Tuning a helical minibinder against an archaeal HTH-type transcriptional regulator

The target was an archaeal helix-turn-helix (HTH) transcriptional regulator, or possibly one domain of it. Its site was mostly helical, with hydrophobic side chains interspersed with lysines.

Target sequence: MEGEASNRDIRRHIINACIQWARIKGYSDSAGYLRGLAISAKDPVTLDELVQDTGYSKSTVSLNMNQLKNLGLVKRVVIPGDKRHLYAPITDPETIKTNMLDAITKEVQLFCEALNKTESDILAGRDDAKYLLERIASLRQSYEMGKKAIDFLRKQSLDEIKESLE

Starting minibinder, 71 residues: SAIEIALELGMAPDGLEEKIEEVREEYGHTPAGRRQLRFAVRILERMAEEFDGDDADYAREIIREVRKILA

Computed backbone of the complex, before any changes:
Amino acid sequence: MEGEASNRDIRRHIINACIQWARIKGYSDSAGYLRGLAISAKDPVTLDELVQDTGYSKSTVSLNMNQLKNLGLVKRVVIPGDKRHLYAPITDPETIKTNMLDAITKEVQLFCEALNKTESDILAGRDDAKYLLERIASLRQSYEMGKKAIDFLRKQSLDEIKESLE
Amino acid sequence: SAIEIALELGMAPDGLEEKIEEVREEYGHTPAGRRQLRFAVRILERMAEEFDGDDADYAREIIREVRKILA
């Protein structure tokens, strides 16, 4: 049941695709199920509607919806005067690409800063950790390649990339 | 997605062999997965054209490895 939508649910193919997406990415089945519900809903959904639809606890729904928001796959909808927590899916492929690239950029920046600080400490003679210098150089090269790839991909539209495939 | 495949492969120079095996297991056995790998190859080809020296050579190495999966 939790791994698949009901056989009679009109939304089942979208939900099942999202569950398989989650499994491929290493996320929970519940994250996939909730994304599928958000995508197949007519209007933005509340946490309470998602609880009702899935039978998950409110804390489980809240945690997974926050994860999906941080992944750039759903967004919080705020209506002035409405205190409800509403979520809508992000389905535009260019927006999903941009959000993914932004997340990877932050990861690369964090690790590059850590590598630079560690190298500085070793060179200042604080530790006998010269074995890390080669590892740091290799990791930095990988992240610098990643930075160049990210910059290149930000400039390319998905349509341009697809056209190069013919 | 093919963009994610290309980025994961590009940021794994010390772990390329392991990453290639992961990609083969995840994408190499279905028509849909193989289409994603072909798309990823095109992205990597565009990156190899954009990059210089060792970075371009590395992108070409990745392309060769992915093509072995597709063969």
């Amino acid at each position: 049941m939790e791994g698949e939508a009901s056989n009679r649910d009109i939304r089942r193919h979208i939900i099942n695709a999202c569950i398989q997406w989650a499994r491929i990415k290493g996320y929970s089945d519940s994250a996939g199920y909730l994304r599928g519900l958000a995508i197949s809903a007519k209007d933005p959904v509340t946490l309470d509607e998602l609880v009702q639809d899935t039978g998950y606890s409110k804390s489980t729904v809240s945690l997974n919806m926050n994860q999906l928001k941080n992944l750039g796959l759903v967004k919080r909808v705020v209506i002035p005067g409405d205190k409800r927590h509403l979520y809508a899916p992000i389905t535009d492929p260019e927006t999903i690409k941009t959000n993914m690239l932004d997340a990877i950029t932050k990861e690369v920046q964090l690790f590059c800063e850590a590598l630079n600080k560690t190298e500085s400490d070793i060179l200042a003679g604080r530790d006998d950790a010269k074995y890390l210098l080669e590892r740091i150089a290799s990791l930095r090269q990988s992240y610098e390649m990643g930075k160049k790839a990210i910059d290149f991909l930000r400039k390319q539209s998905l349509d341009e990339i697809k056209e190069s495939l013919e | 997605s093919a963009i994610e495949i290309a980025l994961e492969l590009g940021m794994a120079p010390d772990g390329l062999e392991e990453k290639i095996e992961e990609v083969r297991e995840e994408y190499g056995h279905t028509p849909a997965g193989r289409r994603q790998l072909r798309f990823a190859v095109r992205i990597l080809e565009r990156m190899a054209e954009e990059f210089d020296g060792d970075d371009a050579d590395y992108a070409r190495e990745i392309i060769r490895e992915v093509r072995k999966i597709l063969a």

All structures and binding effects here were predicted by a model, so none should be taken as an experimental result. Mutations were always in the binder, and each design was built from and compared with the best so far, the incumbent, which only an improvement replaced.

1. F39M with F51H was worth a look, because it impaired predicted binding. Binder F39 had rested against target I161 and L165, and binder F51 against target M145 and K148. The mutant could not be placed reliably, so lost hydrophobic packing was only a plausible explanation.

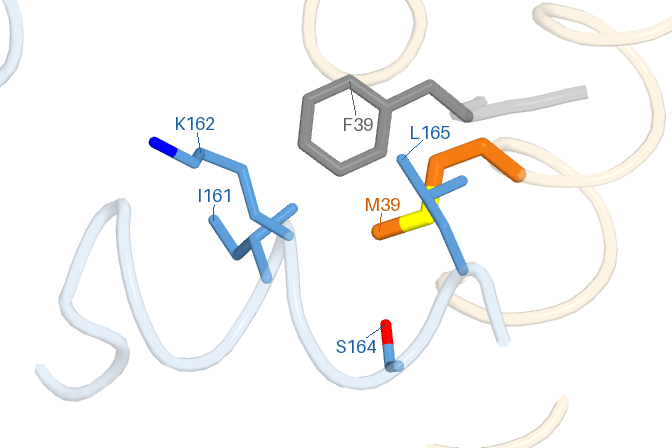
F39M, with the old side chain gray, the new one orange, and target I161, K162 and L165 blue. In every panel, a dashed line is a polar contact in that particular model; the text counts only contacts that most of the models share.

2. E4Y, L7F, M11V and R46H together appeared detrimental to modelled binding. They removed the charge that paired with target K25 and the arginine that hydrogen-bonded to target Q156, while reshaping helix 1 where it met target G146, A149 and L153. No dependable pose emerged to show what mattered.

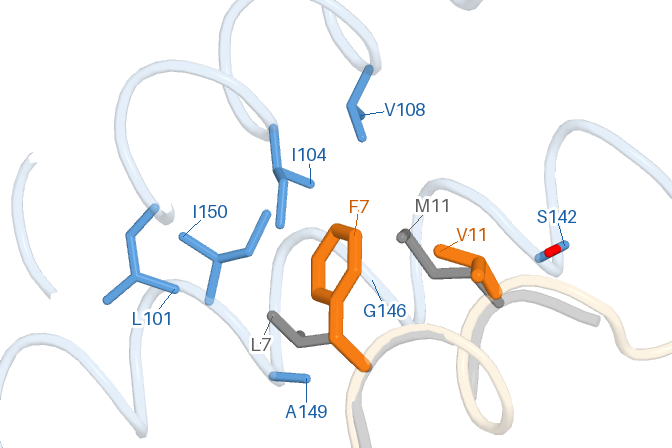
L7F and M11V, overlaid on the earlier pose, near target I104, G146 and A149.

3. R42V and E50Q, applied to this binder, yielded predicted binding equivalent to the incumbent's and were not kept. Binder position 42 still touched target L165, and position 50 still touched target F152, suggesting that neither contact needed a charge.

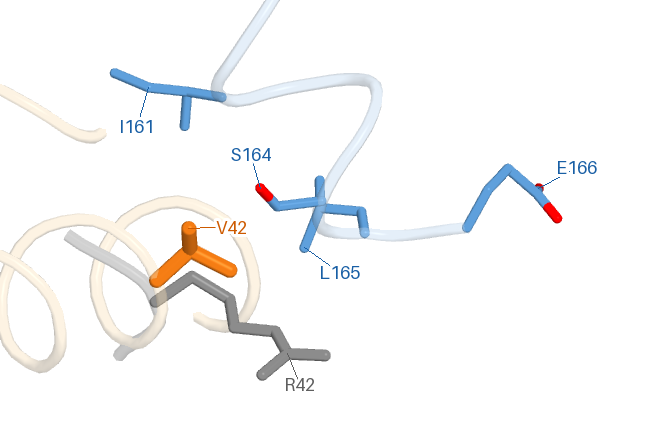
R42V beside target I161 and L165.

4. R38F with R42S may have left the binder about as potent as the incumbent, going by the prediction. Binder R38 had only grazed target L165, and its replacement found no lasting partner. Serine at binder position 42 preserved the contact with that leucine, so the position looked tolerant.

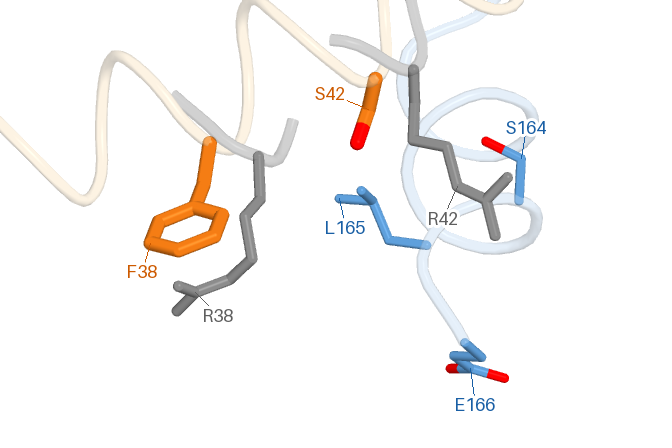
R42S and R38F near target S164, L165 and E166.

5. I3D, F39W and F51D deserved a look, because they weakened computed binding. Binder I3 had leaned on target K97 and M100, and binder F51 on target M145 and K148. Aspartate is short and costly to bury, so it probably suited neither spot despite the lysines, though the bound arrangement was uncertain and F39W could also have contributed.

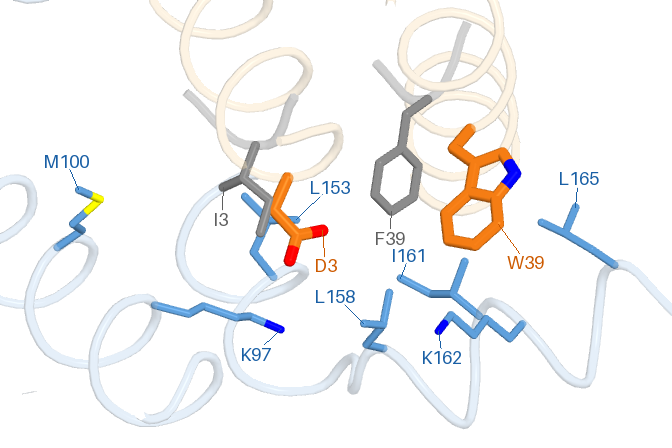
I3D and F39W with target K97, M100, I161 and L165.

6. R42V with Y58M appeared beneficial to predicted binding, and both were carried forward. Binder V42 reached target I161 as well as L165, while binder M58 brushed target M145, where tyrosine had made no stable contact. Binder R46 gained packing against target I161 and a hydrogen bond to target S164, and binder E26 met target I24. R42V's neutral showing in design 3 hinted that Y58M mattered, but neither was tested alone.

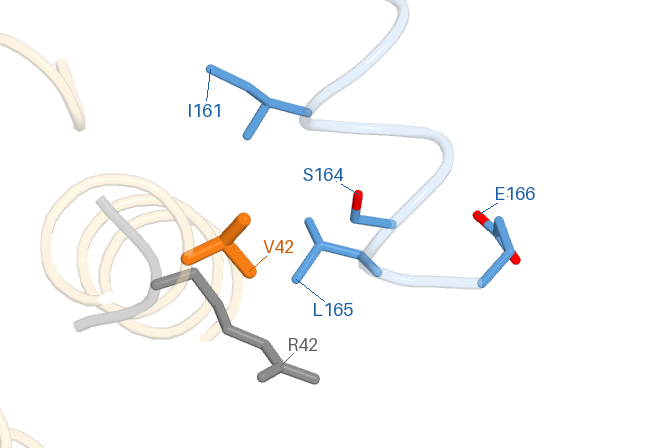
R42V among target I161, S164 and L165.

7. E4V and R46F, applied to the new incumbent, yielded a much looser binder in the model, with no trustworthy pose. Binder R46 had lain against target F152 and I161 while hydrogen-bonding to target Q156, S164 and the E160 backbone. Phenylalanine cannot make those bonds, nor valine the salt bridge to target K25, so either loss could have hurt.

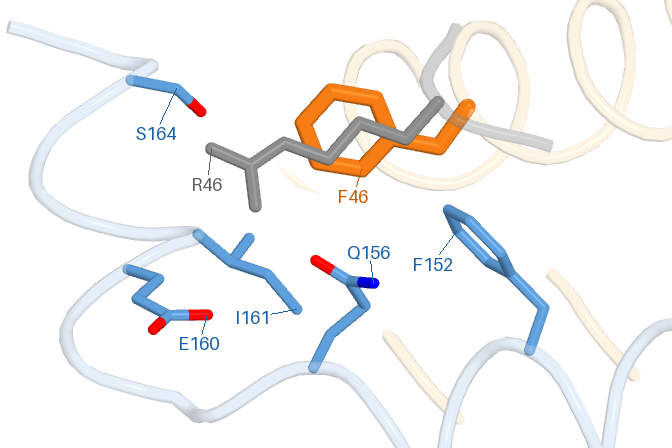
R46F with target F152, Q156, E160 and S164.

8. I3V, L7V, M11F and E50Q may have made the binder less potent than the incumbent, as modelled. Binder L7 had covered target A149 and L153, and binder M11 had fitted against target Y143 and G146. Shortening one and putting a ring on the other perhaps unseated helix 1, but the new contacts could not be established.

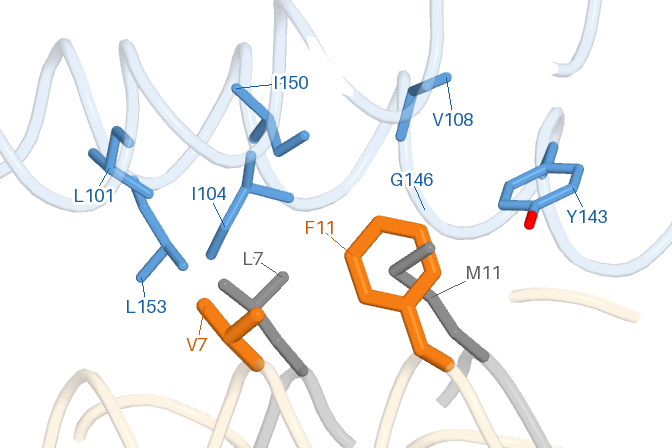
M11F and L7V near target Y143, G146 and L153.

9. M11N, R46V, M47F and F51M were worth a look, because they sharply impaired predicted binding. Binder R46, M47 and F51 had all surrounded target F152. Replacing them together plausibly dismantled that cluster along with the arginine's hydrogen bonds, although the model settled on no clear pose.

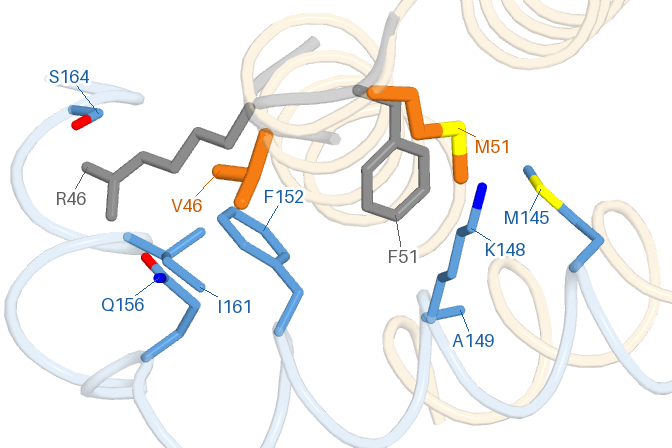
R46V and F51M, overlaid on the earlier pose, with target M145, F152 and Q156.

10. M11T, F51W and D55W appeared detrimental to computed binding. Binder F51 and D55 had shared target M145, with the aspartate also forming a salt bridge to target K148. The tryptophans removed that pairing and may have crowded the patch, while threonine may have fallen short of target Y143. The pose was too uncertain to check.

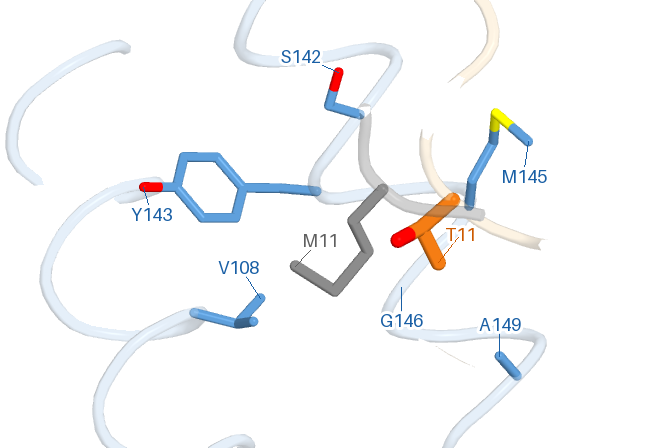
M11T beside target S142, Y143 and G146.

11. E4S and R46Q, applied to the incumbent, yielded far looser predicted binding and no reliable placement. Both replacements were polar, yet they fared much like the hydrophobic pair in design 7. Charge or reach, rather than polarity alone, therefore seemed important at one or both positions.

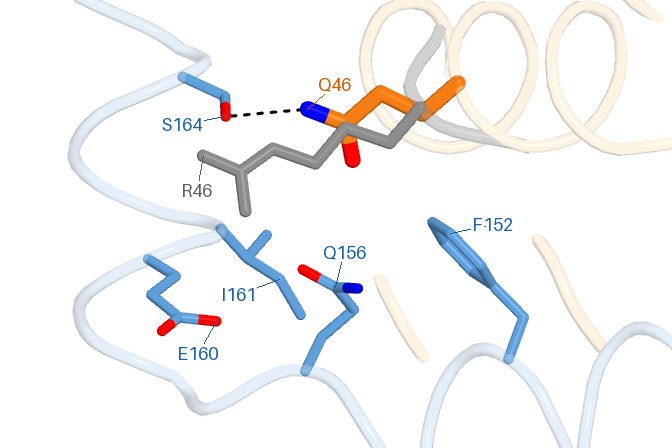
R46Q with target Q156, E160 and S164.

12. A6T, R35E and R67K may have rendered the binder more potent than the incumbent, according to the model, and all were kept. Binder T6 just reached target L153, while binder positions 35 and 67 still had no steady partner. Binder I3 and I43 also gained target L153, and binder E50 paired with target K155, though binder R46 lost its bond to the target E160 backbone. The benefit may have been largely indirect.

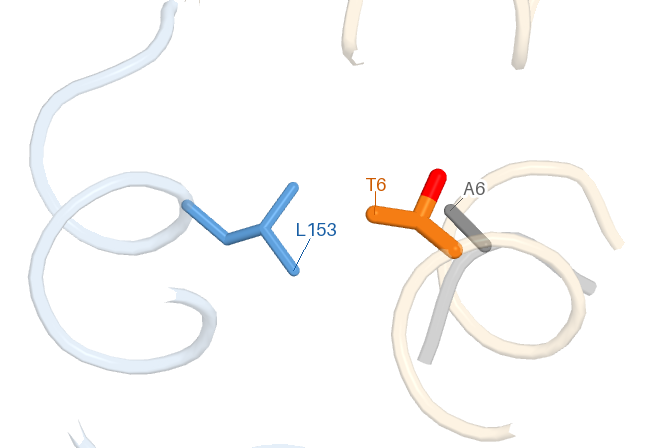
A6T next to target L153.

13. M58H with I63V merited a look, because it improved predicted binding and became the incumbent. Binder H58 settled against target M145, which methionine had only brushed, while binder V63 stayed off the interface. Binder T6, P13 and I43 gained packing with target L153, M145 and F152, respectively. A closer overall fit seemed likely, though neither mutation could be credited alone.

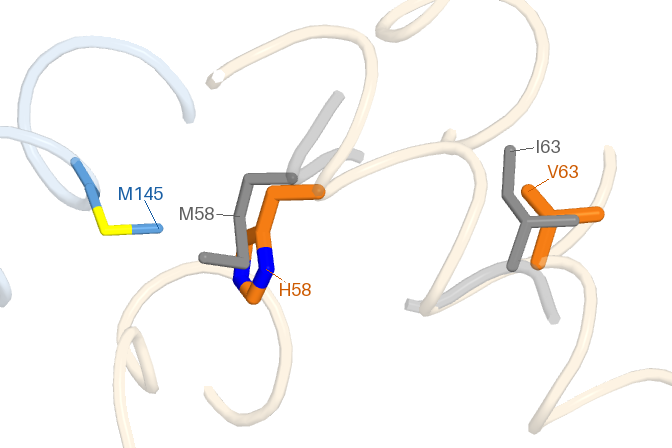
M58H and I63V, shown with target M145.

14. T6I, I43W and E50Y appeared harmful to modelled binding. Binder I6 kept target L153, while binder W43 reached target Q156 and L158 but left F152. Binder Y50 traded the salt bridge with target K155 for a hydrogen bond. Since binder F51 also lost target F152, the added bulk may have disturbed the packing around that ring.

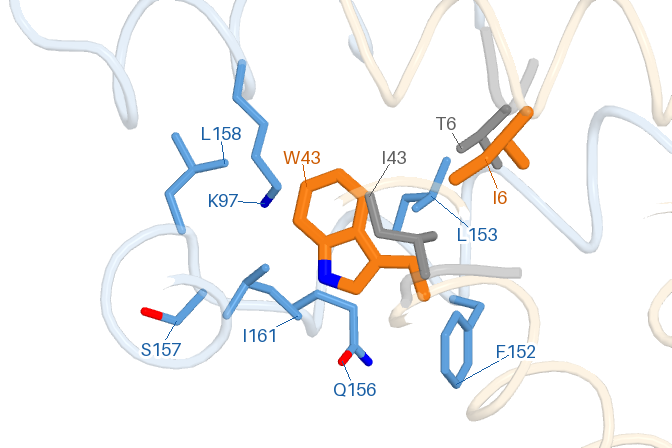
I43W and T6I with target F152, L153, Q156 and L158.

15. M11H, V42Y, I43F and H58M, applied together, yielded a much looser binder in the prediction. Binder H11 lacked methionine's packing and backbone hydrogen bond with target S142, and binder M58 lost target M145. Binder F43, like the earlier tryptophan, gave up target F152. Binder Y42 kept its partners, but binder F39 lost target I161. These losses probably added up.

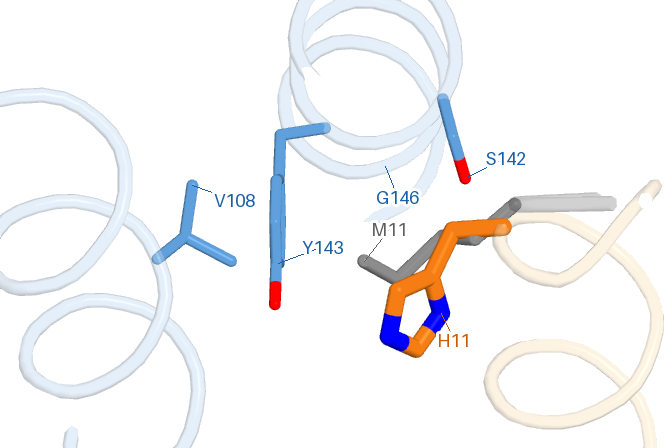
M11H near target S142, Y143 and G146.

16. L7F with E50D may have lowered predicted potency relative to the incumbent. Binder F7 left target L153 for I104, G146 and I150, and the shorter binder D50 lost the salt bridge to target K155. Binder P13 also came away from target Q141, S142 and M145, suggesting that accommodating the ring shifted the loop after helix 1.

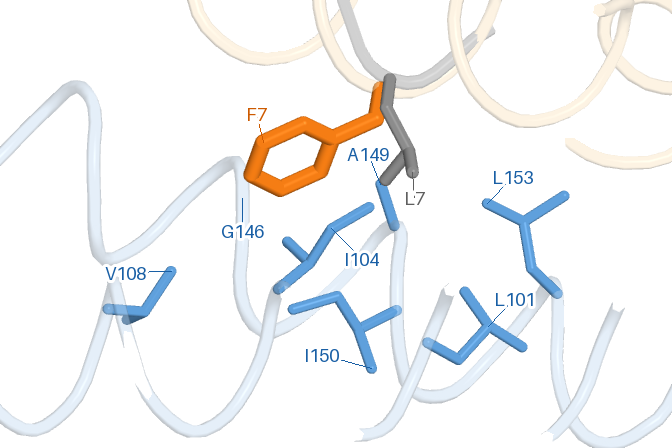
L7F among target I104, G146, I150 and L153.

17. G10D with R46F was worth a look, because it impaired computed binding. Binder D10 gained a hydrogen bond to the target G146 backbone, but binder I3 and T6 lost target L153. Binder F46 lay against target F152, Q156, I161 and S164, without arginine's hydrogen bond to target Q156 or salt bridge to target E160. The new contacts apparently did not compensate.

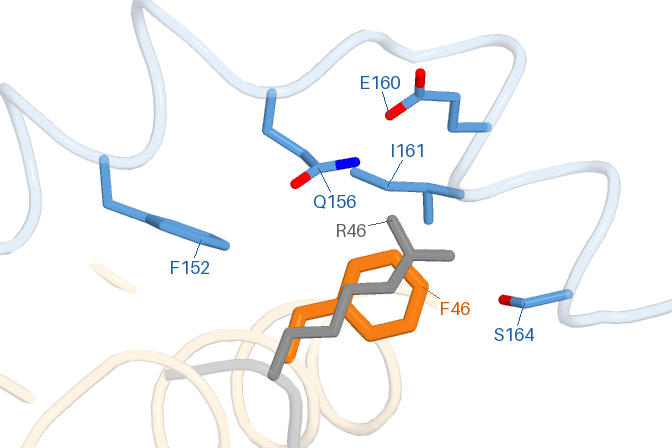
R46F beside target F152, Q156, E160 and I161.

18. I3V, G10A, F39I and E50K appeared beneficial to predicted binding and were kept. Binder V3 added target L101, and binder A10 rested on target M145, which glycine had scarcely touched. Binder I39 retained target I161 and K162 but not L165, while binder K50 kept target F152 without the salt bridge to target K155. Binder F51 and D55 regained target M145 as binder P13 left it. Better hydrophobic packing may have outweighed the losses, though no mutation was isolated.

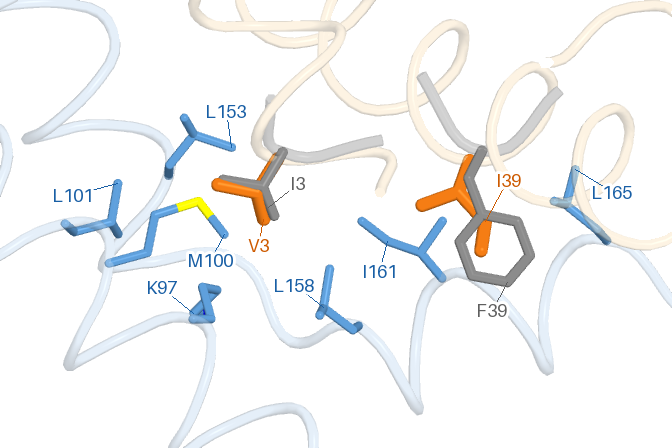
I3V and F39I with target M100, L101, L153 and I161.

Design 18 was the best overall, with predicted binding far better than the starting minibinder's. It carried I3V, A6T, G10A, R35E, F39I, R42V, E50K, Y58H, I63V and R67K.

Final sequence: SAVEITLELAMAPDGLEEKIEEVREEYGHTPAGREQLRIAVVILERMAEKFDGDDADHAREIVREVKKILA

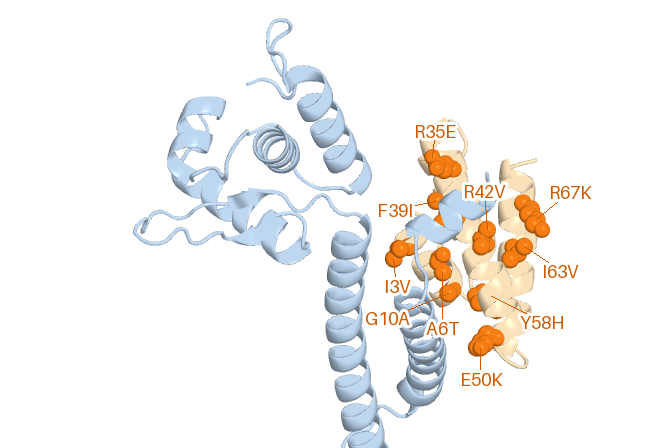
The final complex, with the target pale blue, the binder pale orange, and side chains that differ from the start as orange spheres.

The predictions favored modest, mostly aliphatic side chains on the target's hydrophobic surface. On binder helix 1, that meant V3, T6 and L7 around target L153, a small A10 on target M145, and a flexible M11 over target Y143 and G146. On binder helix 3, it meant I39, V42 and I43 around target I161. Binder I43, M47 and the aromatic F51 enclosed target F152, and binder H58 helped cover target M145.

The favored charged residues were binder R46, reaching target Q156 and E160, binder E4, paired with target K25, and binder D55, paired with target K148. Binder positions 42 and 50 allowed more variety. Since mutations always came in groups, individual roles remained inferences, but the predictions consistently went against designs that replaced binder E4, L7, M11, R46 or F51, or put an aromatic ring at binder position 43.